A phenylalanine on one of the helices of HypA, a bacterial nickel chaperone for hydrogenase maturation, sits at the middle of the site this antibody Fv is modelled to cover. Other aromatic side chains lie around it, and an acidic loop runs alongside.

The target: MHEFSIALEIVDTLQKNEYLEGVKSVDEIKLNIGKYSGVDKNYLIFAFQNLDDERFKDVLLNFISNDGDEITIQEILVD

The starting Fv: VH: QVQLVESGPGRVKPSQTLSLTCTVSGDSIITRSHTLNWIRQPAGKELEWIGRIFYSGRTNYNPSLKSRVTISVDRSKNEFSLTLNSVTAADTAVYFCGRLDFIVLRTYWGQGTLVTVSS VL: AIQMTQSPSTLSASVGDRVTITCRASQDIGRFFAWYQQKPGKAPKLLIYDKGKLESGVPTRFSGSGSGTEFTLTISSLQPDDFASYYCQQFMREWTFGRGTKVEIK

Co-folded model of the target and the binder:
């Protein structure tokens, strides 16, 4: 599942850069999403809703479209 | 060829605890690519999702039942279970165990077991 | 919670009739839904999932259409074995089900 791997990669990136230290809940992730990235937004939402990580159980994904071909994390909102 | 089979008592007295077990065969009980679920249906009524358990043991529960429900998994027995506390007649239903597979995007269901709450 | 509004609640039909059941989700659920058939005393039987895929062993007279928020189950020519209850379900989030449609003999 392509989008499930992307969700895990997002979580790994947040963890490795220490954005999740002490965080109990992630309320929102703002993502820049390239229209040529091939990513299905609804599938990515599904992936996060079925992710085995309590910090993301209620996460809202907020998408900002662009003409690129990548997905990047713009910001997160934590409790 | 995953098979799920519910087992447990057919009758529970009011105010007591309902306990059910689902035995999974034909595959590993849980992986990171699926969840295990409990669902119930009162006679002639709507299907109601009770909750789910993930590979790590993390759970999500239906808010209407959250205070009374516990779901757990025993990997050594290839079983997962449902505990519902303080039951009333409103908890009389057929209880189903279910599995959602994230790869093929489909569900698998057991045959169901009737639980009657009565004196 | 994502609400699934299913209609009609009861449908009377004759063998050979075309039957249509609809389900509306309170938000976009994409492809993350299923249709079930249920007969008394039995578990729900999966009919259609993921963008209208027909489960193995389900007759081709069953078809599903729609995506996003509106979904339709169609039985092109009703057979005696099709008198049952039908449910839609979303699994994008915590599972929710339509209230069901009972298909009865006229």
């Amino acid at each position: 599942m392509h989008e499930f791997s992307i969700a895990l990669e997002i979580v790994d990136t947040l963890q490795k850069n220490e954005y999740l230290e002490g965080v109990k809940s992630v309320d929102e992730i703002k993502l820049n999403i390239g229209k040529y990235s091939g990513v299905d937004k609804n599938y990515l939402i599904f992936a996060f809703q079925n992710l085995d990580d309590e910090r993301f159980k209620d996460v809202l994904l907020n998408f900002i479209s662009n003409d690129g071909d990548e997905i990047t994390i713009q910001e997160i909102l934590v409790d | 060829q995953v098979q799920l089979v519910e087992s447990g008592p057919g009758r529970v007295k009011p105010s007591q605890t309902l306990s059910l077990t689902c035995t999974v065969s034909g595959d590993s009980i849980i992986t990171r690519s699926h969840t295990l679920n409990w669902i119930r249906q009162p006679a002639g009524k709507e299907l109601e999702w009770i909750g789910r358990i993930f590979y790590s043991g993390r759970t999500n529960y239906n808010p209407s039942l959250k205070s009374r429900v516990t779901i757990s998994v025993d990997r050594s027995k290839n079983e997962f279970s449902l505990t519902l506390n303080s039951v009333t007649a409103a908890d009389t239903a057929v209880y189903f165990c279910g599995r959602l597979d994230f790869i093929v995007l489909r569900t698998y269901w057991g045959q169901g077991t009737l639980v009657t709450v009565s004196s | 919670a994502i609400q699934m509004t299913q209609s009609p609640s009861t449908l009377s039909a004759s063998v050979g009739d075309r039957v249509t059941i609809t389900c509306r989700a309170s938000q976009d659920i994409g492809r993350f839904f299923a249709w079930y058939q249920q007969k008394p005393g039995k578990a729900p039987k999966l009919l259609i999932y993921d963008k209208g895929k027909l489960e193995s062993g389900v007759p081709t007279r069953f078809s599903g259409s729609g995506s996003g928020t509106e979904f339709t189950l169609t039985i092109s020519s009703l057979q005696p074995d099709d008198f049952a209850s039908y449910y839609c379900q979303q699994f994008m989030r915590e599972w929710t089900f339509g209230r069901g449609t009972k298909v009865e003999i006229k």

Every structure and every effect on binding here is a model's plausible guess, and none has been measured. Residues are numbered sequentially along each chain, and those marked VH or VL belong to the antibody. Each candidate is compared with the parent sequence, the best design up to that point.

The first candidate is VH I103->Y, in CDR-H3, where the isoleucine only grazes the target's M1. The edit is predicted to be helpful and is carried forward. Tyrosine lies against the target's H2 and F4 and hydrogen-bonds to S5, while its backbone bonds to Y43. The larger side chain probably fills space that was going unused.

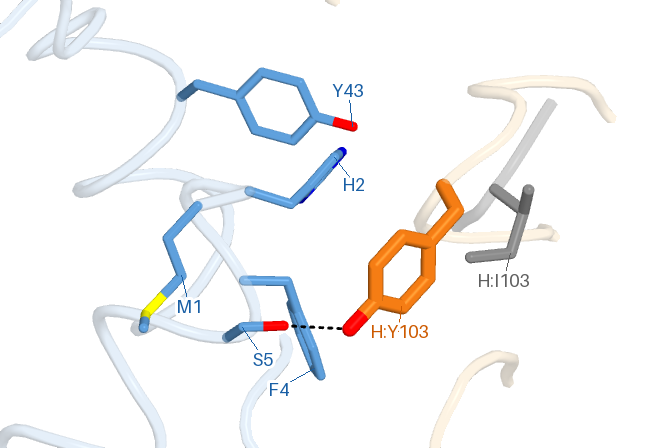
VH I103->Y, with the old side chain in gray, the new one in orange, and target residues M1, H2, F4, S5 and Y43 in blue. Dashes in these pictures mark polar contacts in a single prediction; the discussion ignores those that don't recur across predictions.

VH Y103->K exchanges that ring, with its contacts to H2, F4, S5 and Y43, for a flexible, charged chain. This candidate underperforms in silico. Lysine reaches only the target's M1, and its charge is likely a poor match for the aromatic surface nearby.

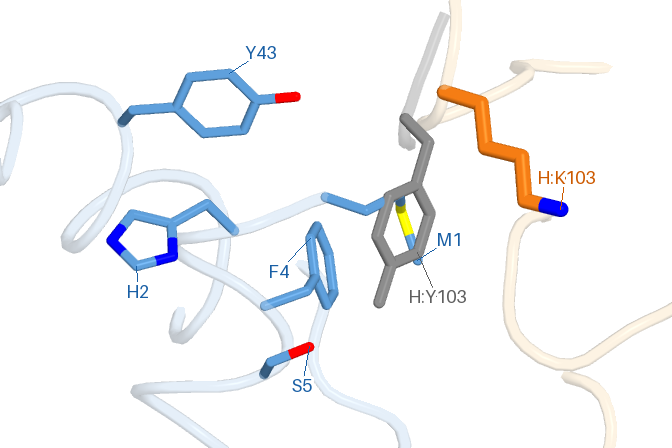
VH Y103->K beside the target's M1, H2, F4, S5 and Y43.

Next door, VH F102->T replaces a ring that rests on the target's F4, F46 and N50. The change is predicted to be harmful. Threonine keeps the same partners and the backbone hydrogen bond to Y43, so the contacts alone do not explain the loss. A small polar side chain may simply cover the two phenylalanines less well.

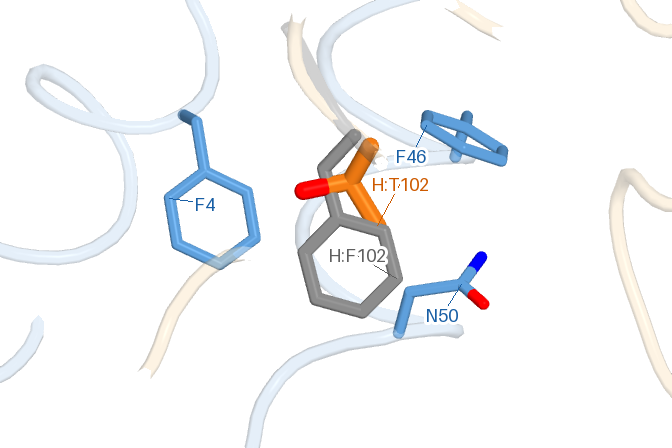
VH F102->T with the target's F4, F46 and N50.

VH L105->W enlarges a CDR-H3 residue that sits against the target's Y43 and F46. The prediction is that this is very damaging. Tryptophan touches both rings and VL R31 gains a hydrogen bond to Y43, but VH F102 and VH Y103 lose their backbone bonds to that tyrosine. The extra bulk seems to push the loop out of position.

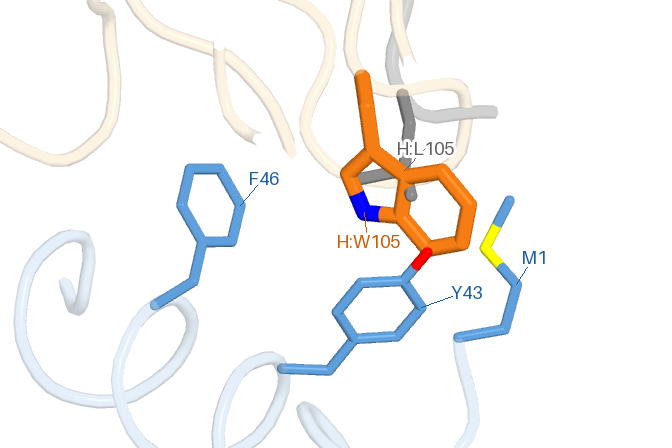
VH L105->W near the target's M1, Y43 and F46.

In CDR-L3, VL M92->T shortens a side chain that touches the target's N42, I45 and F46. It outperforms in silico and joins the parent sequence. Threonine keeps only the backbone hydrogen bond to N50, and VL R93 lets go of Q49, as VH L100 does of F46. The gain is hard to read from these contacts, though a compact residue may fit the loop with less strain.

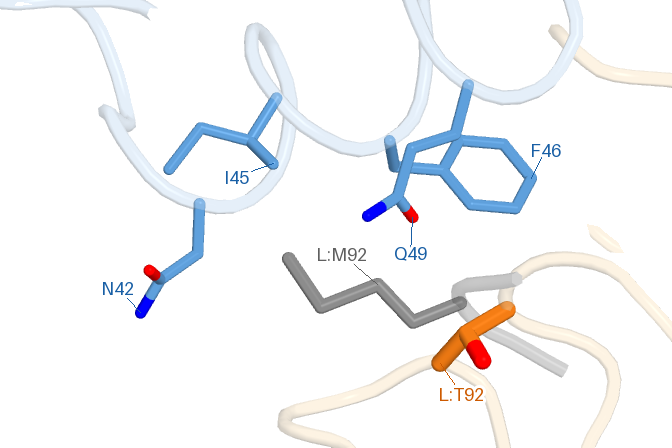
VL M92->T and the target's N42, I45, F46 and Q49.

VL R31->N alters a CDR-L1 arginine that forms a salt bridge with the target's D40 and leans on Y43. The edit is predicted to be harmless but no improvement, so arginine stays. Asparagine hardly reaches Y43, and the CDR-H3 backbone trades its bonds to Y43 for bonds to M1. Either the salt bridge is worth little or the rearrangement makes up for it.

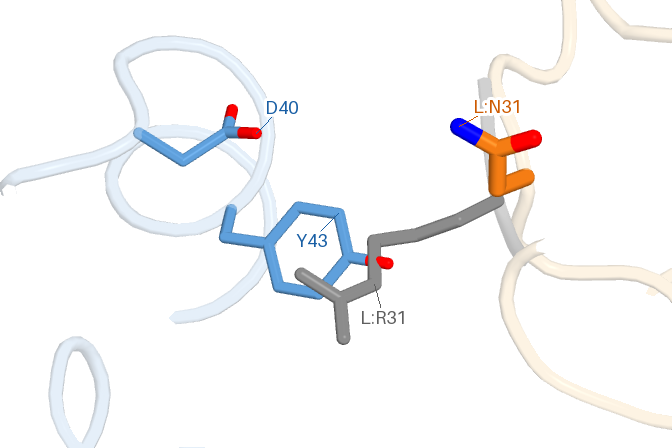
VL R31->N with the target's D40 and Y43.

With VH Y103->L, an aliphatic side chain replaces the tyrosine that contacts the target's H2, F4 and S5. The swap is predicted to be tolerated, without displacing the parent sequence. Leucine still touches H2 and keeps the backbone bonds to H2 and Y43. Neither the ring nor its hydrogen bond to S5 appears essential.

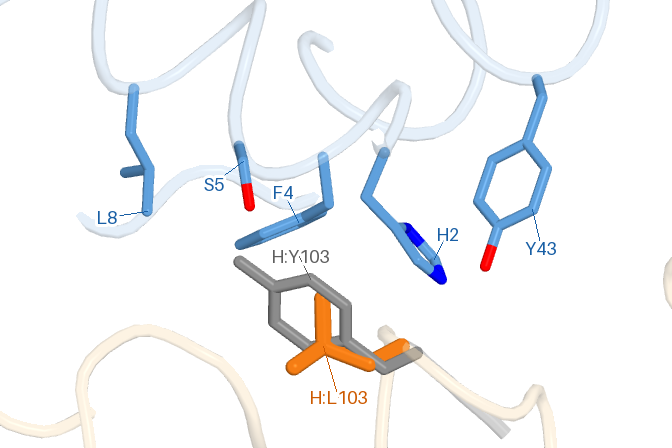
VH Y103->L among the target's H2, F4, S5, L8 and Y43.

VH F54->Q/VL F32->E makes two aromatic positions polar. The first, in CDR-H2, lies across the target's N50, L51 and D52, and the second, in CDR-L1, across N42, Y43 and F46. The pair underperforms badly in silico. The model cannot place the antibody with confidence, so there are no new contacts to interpret, and the blame cannot be divided between the edits.

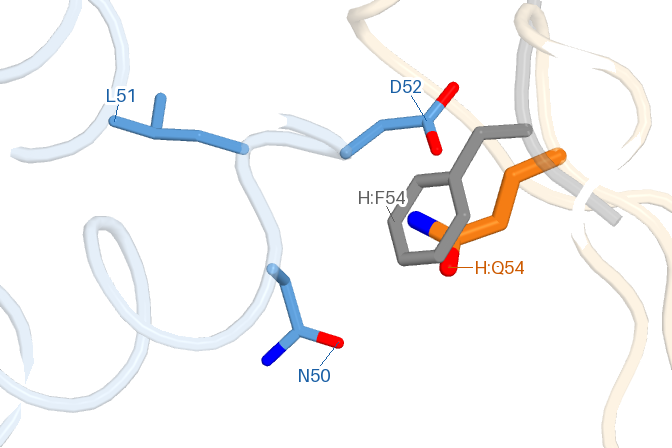
VH F54->Q, one of the two edits, with the target's N50, L51 and D52.

VH F54->N changes only the ring over N50, L51 and D52. This is predicted to be very harmful. Asparagine touches just D52, and VH R52 loses its hydrogen bond to the target's N50. A broad nonpolar face probably both covers this stretch and steadies the polar contacts beside it.

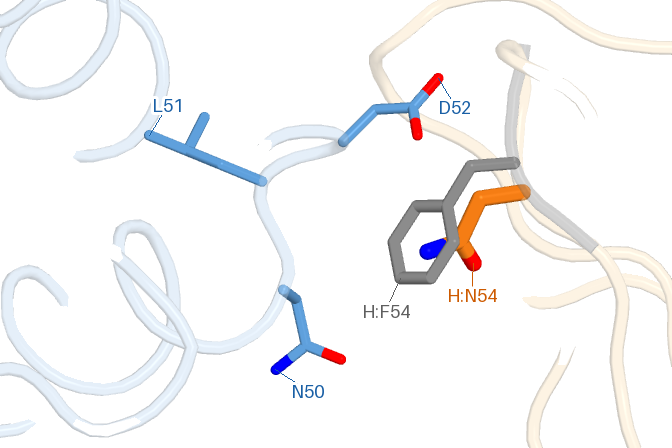
VH F54->N against the target's N50, L51 and D52.

VH F102->L/VL G30->S pairs a smaller hydrophobe over the target's F4, F46 and N50 with a side chain where glycine makes no lasting contact. Together they are predicted to be advantageous, and both enter the parent sequence. Leucine keeps the phenylalanine's partners and serine meets the target's N42, although VH Y55 loses a backbone bond to D52. Either edit could be responsible, but VH 102 evidently need not be aromatic.

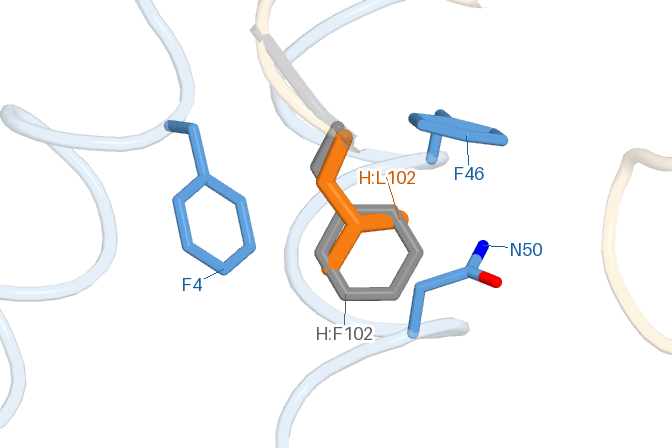
VH F102->L, one of the two edits, with the target's F4, F46 and N50.

VH Y55->I concerns a CDR-H2 tyrosine that now only brushes the target's D52. It performs about level with the parent sequence in silico and is not kept. Isoleucine is just as distant, which suggests that this side chain contributes little. A new contact between VH R32 and the target's L8 brings no evident gain.

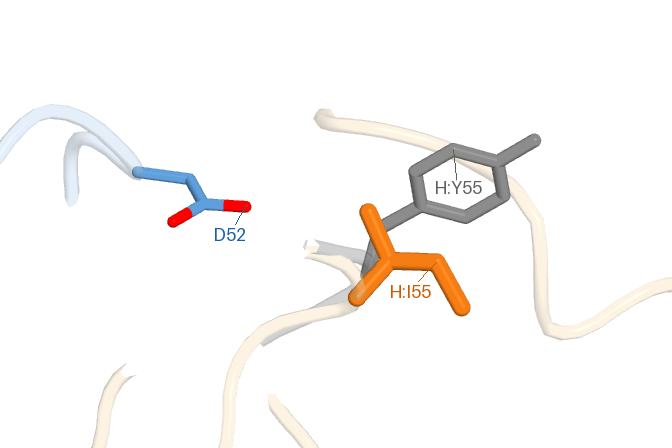
VH Y55->I beside the target's D52.

VH Y103->I/VL F32->K removes the tyrosine on the target's H2, F4 and S5 along with the phenylalanine on N42, Y43 and F46. The combination is predicted to be severely damaging. Isoleucine touches H2 and F4 but makes no hydrogen bonds, and lysine retains only F46. VH R32 finds a salt bridge with D12, while contacts with N42, Q49 and N50 slip elsewhere, hinting that the whole Fv has shifted.

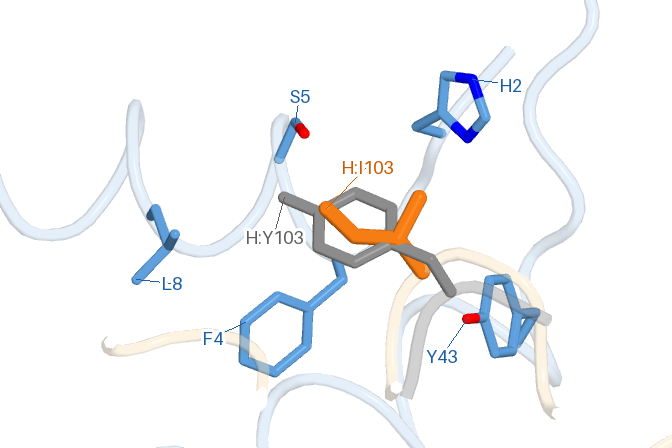
VH Y103->I, one of the two edits, with the target's H2, F4, S5, L8 and Y43.

VH R58->G strips a CDR-H2 arginine of its salt bridges to the target's D52 and E54, its bond to the L51 backbone and its contact with D53. The effect is predicted to be neutral, and the parent sequence stands. Glycine scarcely reaches E54. Charge pairs exposed to water often yield little net benefit, which may be the case here.

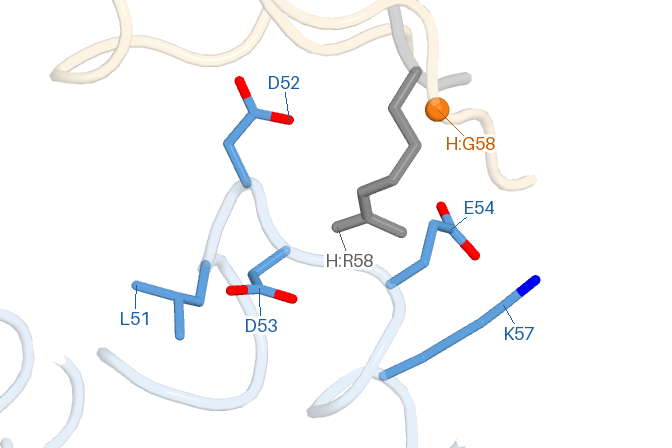
VH R58->G with the target's L51, D52, D53, E54 and K57.

VH S56->R puts a positive charge where serine hydrogen-bonds to the target's D52 through both side chain and backbone. The candidate underperforms in silico. Arginine keeps the backbone bond but forms no salt bridge, and VH R52 loses its bonds to Q49 and N50. The spot seems to suit a short hydrogen-bonding group better than a long charged one.

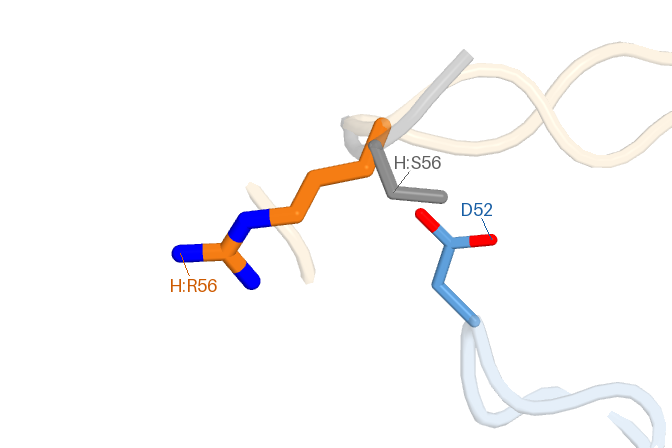
VH S56->R next to the target's D52.

VH Y103->I, on its own, returns the starting residue to the position facing H2, F4 and S5. It is predicted to be harmful. Isoleucine keeps the backbone bonds and touches H2 and F4 but misses S5. Leucine also misses S5 and is tolerated, so isoleucine's branching near the backbone may be the problem. The loss is smaller than with VL F32->K included, implying that the lysine does damage of its own.

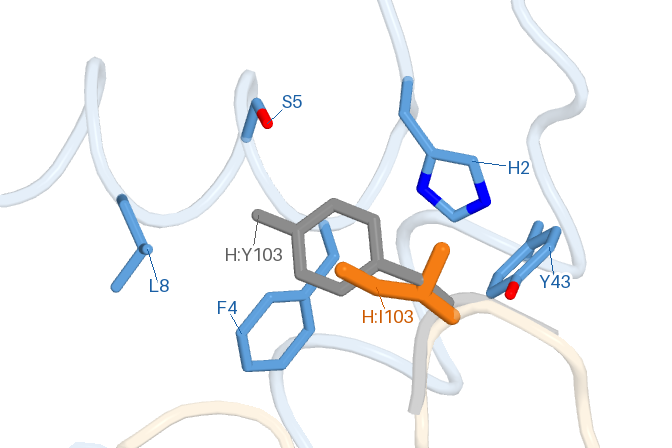
VH Y103->I alone, with the target's H2, F4, S5, L8 and Y43.

The best design carries VH F102->L/VH I103->Y/VL G30->S/VL M92->T. It far outperforms the starting Fv in silico, and its interface is predicted with confidence.

Its sequence: VH: QVQLVESGPGRVKPSQTLSLTCTVSGDSIITRSHTLNWIRQPAGKELEWIGRIFYSGRTNYNPSLKSRVTISVDRSKNEFSLTLNSVTAADTAVYFCGRLDLYVLRTYWGQGTLVTVSS VL: AIQMTQSPSTLSASVGDRVTITCRASQDISRFFAWYQQKPGKAPKLLIYDKGKLESGVPTRFSGSGSGTEFTLTISSLQPDDFASYYCQQFTREWTFGRGTKVEIK

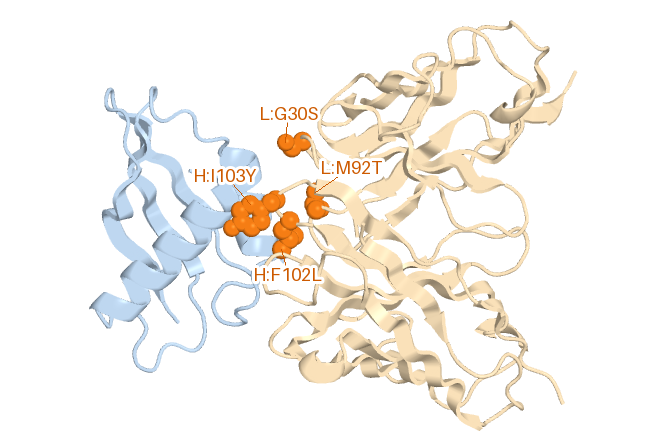
The final complex, with the target in pale blue, the Fv in pale orange and the side chains that differ from the start as orange spheres.

The predictions favor well-fitted nonpolar cover for the target's F4, Y43 and F46. That means leucine or phenylalanine at VH 102, tyrosine or leucine at VH 103, leucine at VH 105 and phenylalanine at VL 32. Along the target's N50 to D52, they favor phenylalanine at VH 54 and a small hydrogen-bonding serine at VH 56, with a compact threonine at VL 92 whose backbone meets N50. The side chains at VH 55, VH 58 and VL 31 look negotiable, salt bridges included. The edits to avoid, by these predictions, are polar or charged replacements on the hydrophobic contacts, isoleucine at VH 103, and extra bulk at VH 105 or VH 56.